Fitting an antibody Fv to a Flavobacterium DUF5619 protein

The starting design is an antibody Fv set against a DUF5619 domain-containing protein from Flavobacterium, possibly just one domain of it. All structures and outcomes here are computed, and none has been measured in a lab.

Target: MKYTEEQILAKAKKVMKDVKGKFYSEDCVEGALYQKADKIISGKNKNKIMPTWNVSIKAIFNNIDILTISDETGEPLFYMNFNTLFFDIEKDERGYFRVGLPRD

Starting design: VH: QVQLQESGPGLVKPSQTLSLSCTVSGGSSSISKSYWSWIRQYPGKGLEWIGYISYSGDTFYNPSLKSRITISQHTSENQFSLKLNSVTVADTAVYYCARIDDNESAKTGDLIWGQGTMVTVSS VL: QSVLTQPPSASGSPGQSVTISCTGTSSDIGGGYPVSWYQHHPGKAPKLIISENSKRASGVPDRFSGSKSGNTASLTVSGLQAEDEAEYYCSSIIDDRALVFGGGTKLTVL

Numbering runs sequentially along each chain. Binder residues are tagged VH or VL, and untagged residues belong to the target.

The Fv sits over a strand and loop containing I60, F61 and N62. VH Y35 and VH Y52 pack against F61 and hydrogen-bond to its backbone, while VH I100, VL I93 and VL L99 also contact its ring. To one side, VH P63 and VL R97 rest on F23, and VL D95 forms a salt bridge with R98. Each round applies script-chosen mutations to the incumbent, the best design so far.

Round 1 tries VH Y55->F + VL I94->V, which comes out behind in the prediction. Phenylalanine lacks the hydroxyl that bonded this CDR-H2 position to N62, and the valine in CDR-L3 only grazes I60. The lost bond may contribute, but the mutations are not tested apart.

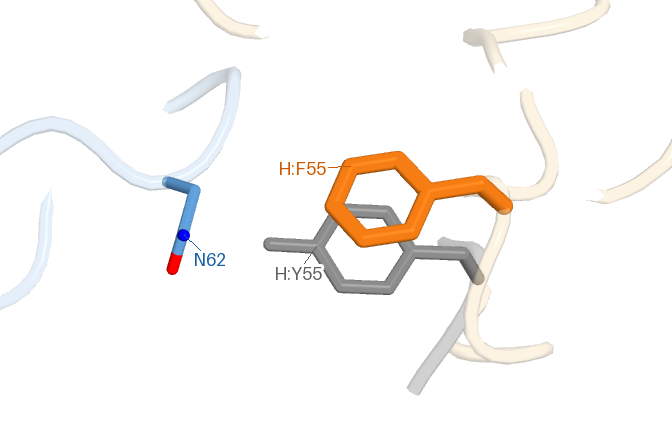
VH Y55->F beside target N62, with the old side chain gray, the new one orange and the target blue. Here and below, any dashes link polar atoms that lie close in one sampled model; the text counts only contacts that most of the models share.

Round 2 combines VH Y35->G + VH Y52->R + VH D58->N + VL S26->Q, and predicted affinity falls sharply. No reliable pose emerges. VH D58 and VL S26 were marginal contacts, so the likelier cause is removing the tyrosines in CDR-H1 and CDR-H2 that held F61.

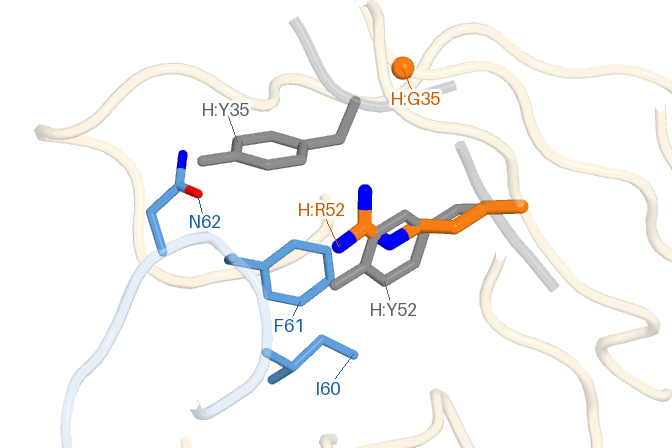
VH Y52->R and VH Y35->G with target I60, F61 and N62.

In round 3, VL S26->T + VL P34->Y leaves predicted affinity about level. In CDR-L1, the threonine gains a hydrogen bond to the G100 backbone, while the tyrosine only brushes N83, as proline did. The bond from VH Y55 to N62 disappears without a net penalty, suggesting it is not essential. The starting design stays.

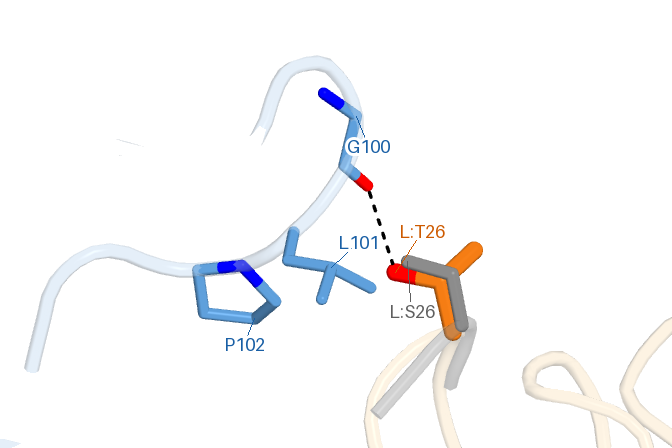
VL S26->T near target G100, L101 and P102.

Round 4, VH Y35->R + VH Y52->R, is predicted to be very harmful. Again the complex cannot be placed with confidence, this time with only those tyrosines changed. Arginine can donate hydrogen bonds, but its flexible, charged side chain is probably a poor substitute for a ring against F61.

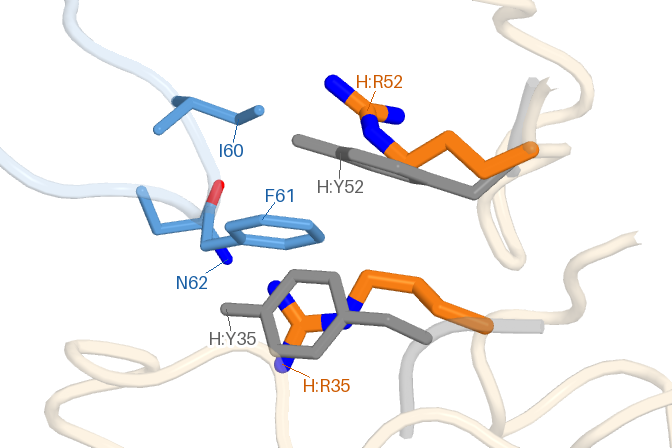
VH Y35->R and VH Y52->R around target I60, F61 and N62.

Round 5 brings VL S26->E + VL S27->K, a pair predicted to be harmless. The lysine packs against P102 and forms a salt bridge with D104, while the glutamate skims the same loop. Hydrogen bonds from VH Y55 to N62 and VL Y33 to N81 drop out, perhaps offsetting the gain. The incumbent is unchanged.

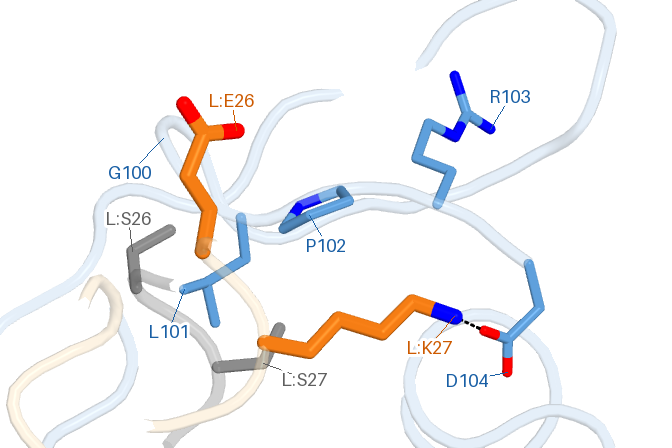
VL S27->K and VL S26->E along target G100 to D104.

With VH F60->Y + VL S27->L + VL I93->L + VL A98->L in round 6, predicted affinity rises. VH Y60 in CDR-H2 now rests on I60, VL L27 meets P102, and VL L98 in CDR-L3 reaches both F23 and I60. VL L93 keeps the isoleucine's contacts with I60, F61 and F82. Broader nonpolar coverage plausibly outweighs the contacts lost between VL Y33 and N81 and between VL L99 and F61. All four mutations carry forward, with no way to credit just one.

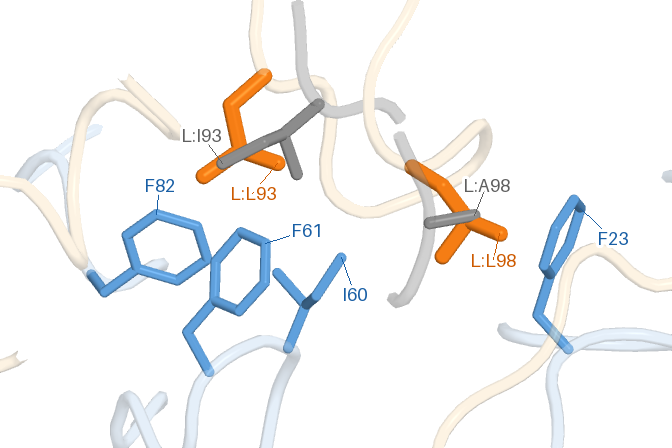
VL I93->L and VL A98->L among target F23, I60, F61 and F82.

Round 7 tests VH Y52->F + VL L93->K and lands far behind in the prediction, without a dependable pose. One mutation removes the hydroxyl bonded to the F61 backbone. The other puts a charge where leucine lay against I60, F61 and F82. Either could be responsible.

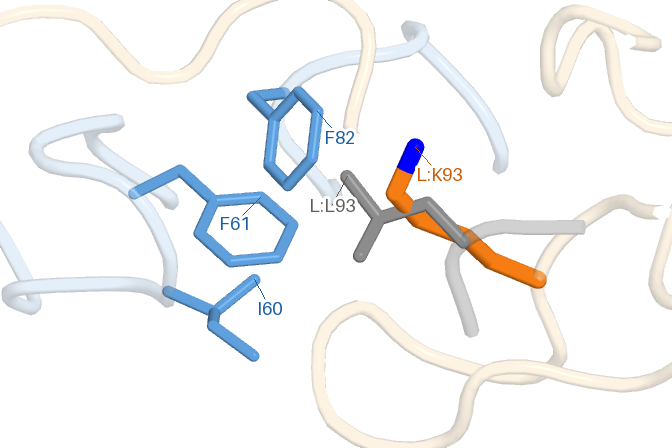
VL L93->K with target I60, F61 and F82.

Round 8 makes VH K107->F + VL R97->S, and predicted affinity rises steeply. The arginine had by now lost steady contact, whereas the serine hydrogen-bonds to K20. In CDR-H3, the phenylalanine gives up the lysine's packing on F82 and only grazes N63. The pose also shifts: VH Y60 spreads along K58 and A59, and framework VH K66 bonds to S25. This reseating, and removing positive charge near K20, may explain the gain. The variant becomes the incumbent.

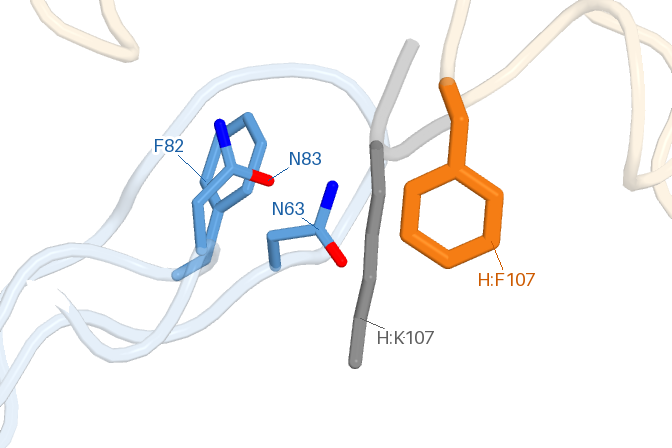
VH K107->F near target N63, F82 and N83.

In round 9, VH A106->P + VL L93->I + VL S97->R + VL L98->A is predicted to be strongly harmful. The VL mutations restore starting residues in CDR-L3. Arginine trades the K20 bond for packing on F23, alanine no longer reaches F23, and isoleucine contacts F82 in place of I60. The proline brushes F61 as its predecessor did. Undoing the CDR-L3 fit seems the likely cost, though proline could also constrain CDR-H3.

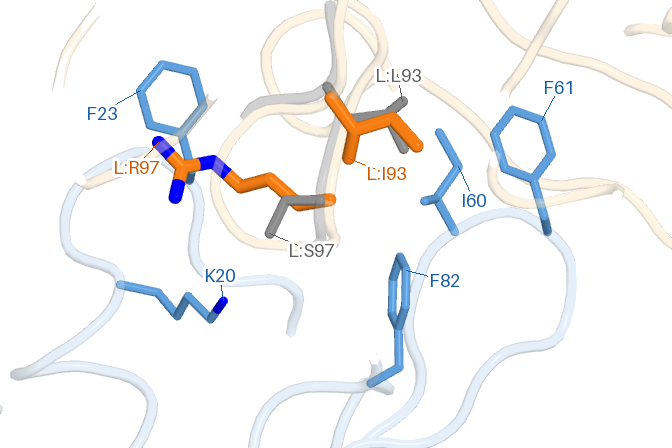
VL S97->R and VL L93->I with target K20, F23, I60, F61 and F82.

Predicted affinity after round 10's VH Y60->F + VL D95->N is far lower, and the pose becomes uncertain. The aspartate formed salt bridges with K20 and R98, which neutral asparagine cannot do. The tyrosine lay along K58 to I60 and bonded to the I60 backbone. Since the starting design docked with phenylalanine there, the lost charge is the stronger suspect.

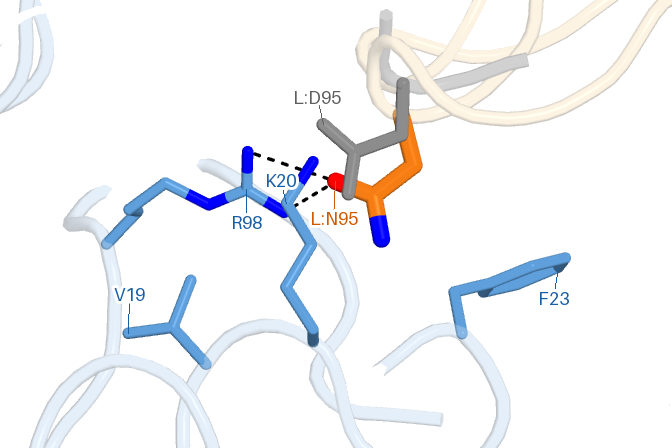
VL D95->N near target V19, K20, F23 and R98.

Round 11, VH I100->F + VL I94->F, comes out ahead in the prediction. The partners stay the same: VH F100 in CDR-H3 packs against F61, and VL F94 against F23. Larger, flat side chains probably cover these aromatic rings more fully. Both mutations join the incumbent.

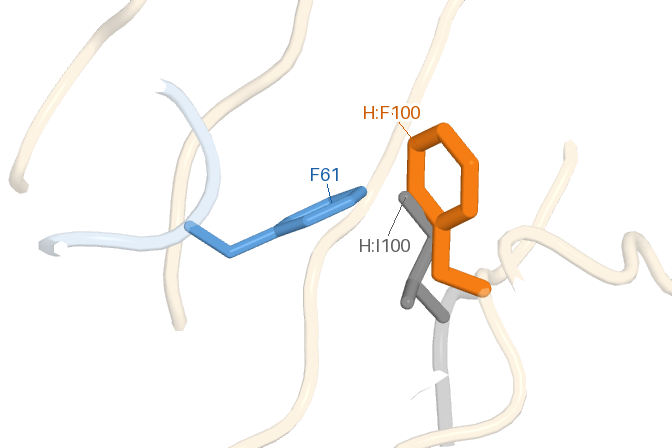
VH I100->F against target F61.

Round 12 tries VH Y35->F + VH D102->E, and the prediction hardly moves. The phenylalanine loses the hydrogen bonds to F61 and N62 but packs against both. Neither acid at VH 102 makes steady contact. At VH 35, the ring appears to matter more than the hydroxyl. The incumbent stands.

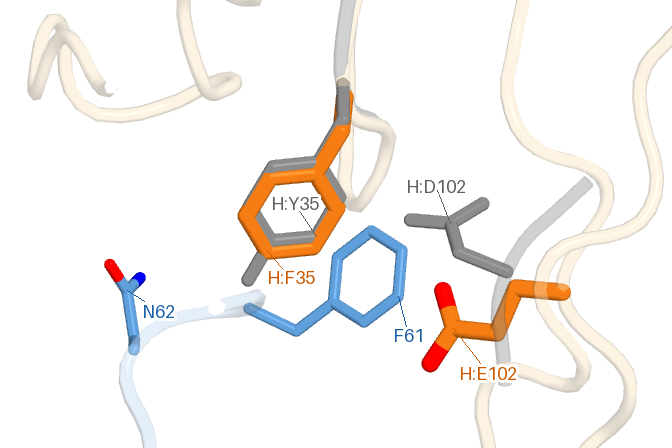
VH Y35->F and VH D102->E, with target F61 and N62.

For VH F107->L + VL Y33->R in round 13, predicted affinity drops heavily. VH F107 had settled against F61, and leucine still packs there. The arginine reaches F82, where tyrosine only skimmed N81 and N83. These contacts do not explain so large a fall.

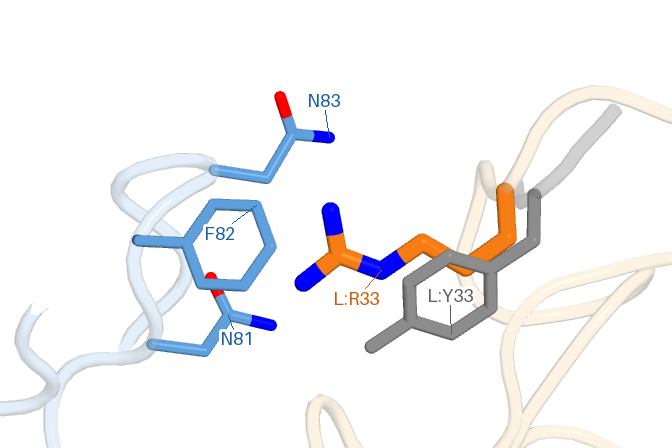
VL Y33->R beside target N81, F82 and N83.

Round 14 combines VH Y52->F + VH T59->H + VL S26->D + VL L27->F and finishes far behind in the prediction. VH F52 keeps its packing but cannot bond to the F61 backbone. VH H59 loses a faint contact with K58, and framework VH K66 lets go of S25 and D27. VL D26 remains marginal, and VL F27 covers L101 and P102 as leucine did. New CDR-L1 bonds to N81 and N83 apparently cannot compensate. Both variants carrying VH F52 fare badly, implicating the hydroxyl without isolating it.

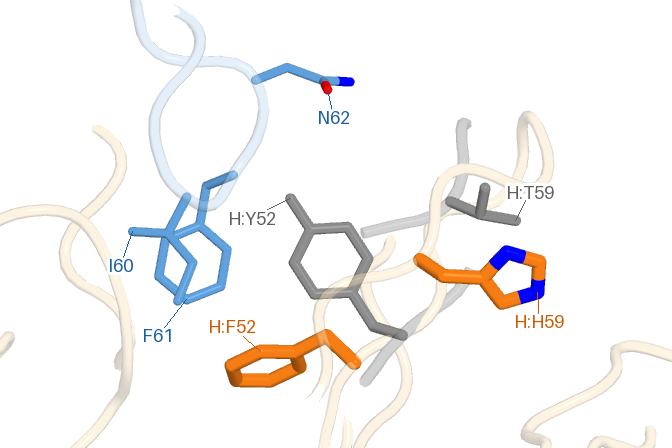
VH Y52->F and VH T59->H, with target I60, F61 and N62.

Round 15, VH Y60->I + VL L27->R + VL Y33->K + VL L98->F, is predicted to be severely harmful and yields no trustworthy pose. It removes the ring lying along K58 to I60, enlarges the side chain against F23, and adds positive charges to CDR-L1. Lysine at VL 27 was tolerated earlier, so charge there is not an obvious culprit, and the cause remains unresolved.

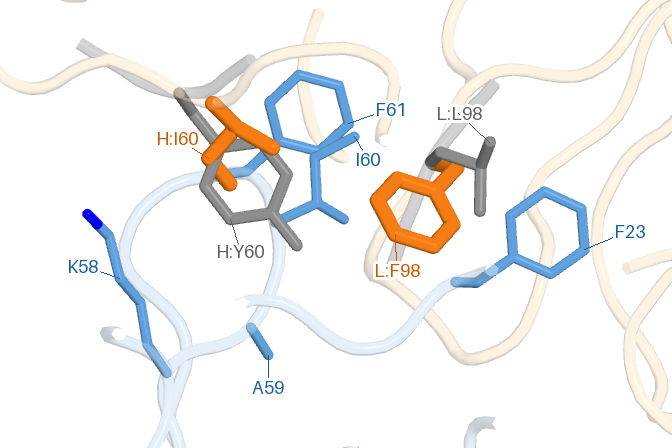
VH Y60->I and VL L98->F, overlaid on the earlier design's pose, with target F23 and K58 to F61.

The best design overall is the round 11 incumbent, far ahead of the start in the prediction and with a confidently modelled interface. It carries VH F60->Y + VH I100->F + VH K107->F + VL S27->L + VL I93->L + VL I94->F + VL R97->S + VL A98->L.

Final design: VH: QVQLQESGPGLVKPSQTLSLSCTVSGGSSSISKSYWSWIRQYPGKGLEWIGYISYSGDTYYNPSLKSRITISQHTSENQFSLKLNSVTVADTAVYYCARFDDNESAFTGDLIWGQGTMVTVSS VL: QSVLTQPPSASGSPGQSVTISCTGTSLDIGGGYPVSWYQHHPGKAPKLIISENSKRASGVPDRFSGSKSGNTASLTVSGLQAEDEAEYYCSSLFDDSLLVFGGGTKLTVL

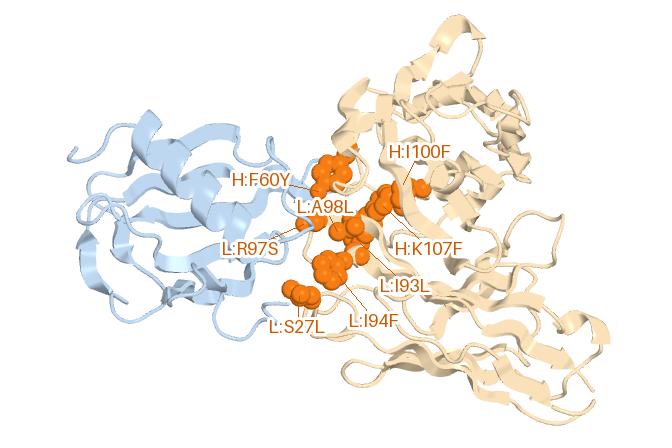
The final complex, with the target pale blue, the binder pale orange and side chains that differ from the start as orange spheres.

For this target, the predictions favor enclosing I60 and F61 with aromatic and nonpolar side chains: a ring at VH 35, tyrosine at VH 52, phenylalanines at VH 100 and VH 107, and leucine at VL 93. They favor tyrosine at VH 60 along the strand, VL F94 and VL L98 over F23, and VL L27 against L101 and P102. The basic K20 and R98 suit an acid at VL 95, with a small polar residue at VL 97. The final model also has VL D96 bonded to the backbones of I60 and F82, despite the like-charged D65 nearby, though no round tests that position.

Because mutations always came in groups, these preferences are inferences. The predictions argue against placing positive charge in the cluster around F61, dropping the VH Y52 hydroxyl or neutralizing VL D95, and they show little reward for extra polar contacts at the CDR-L1 edge.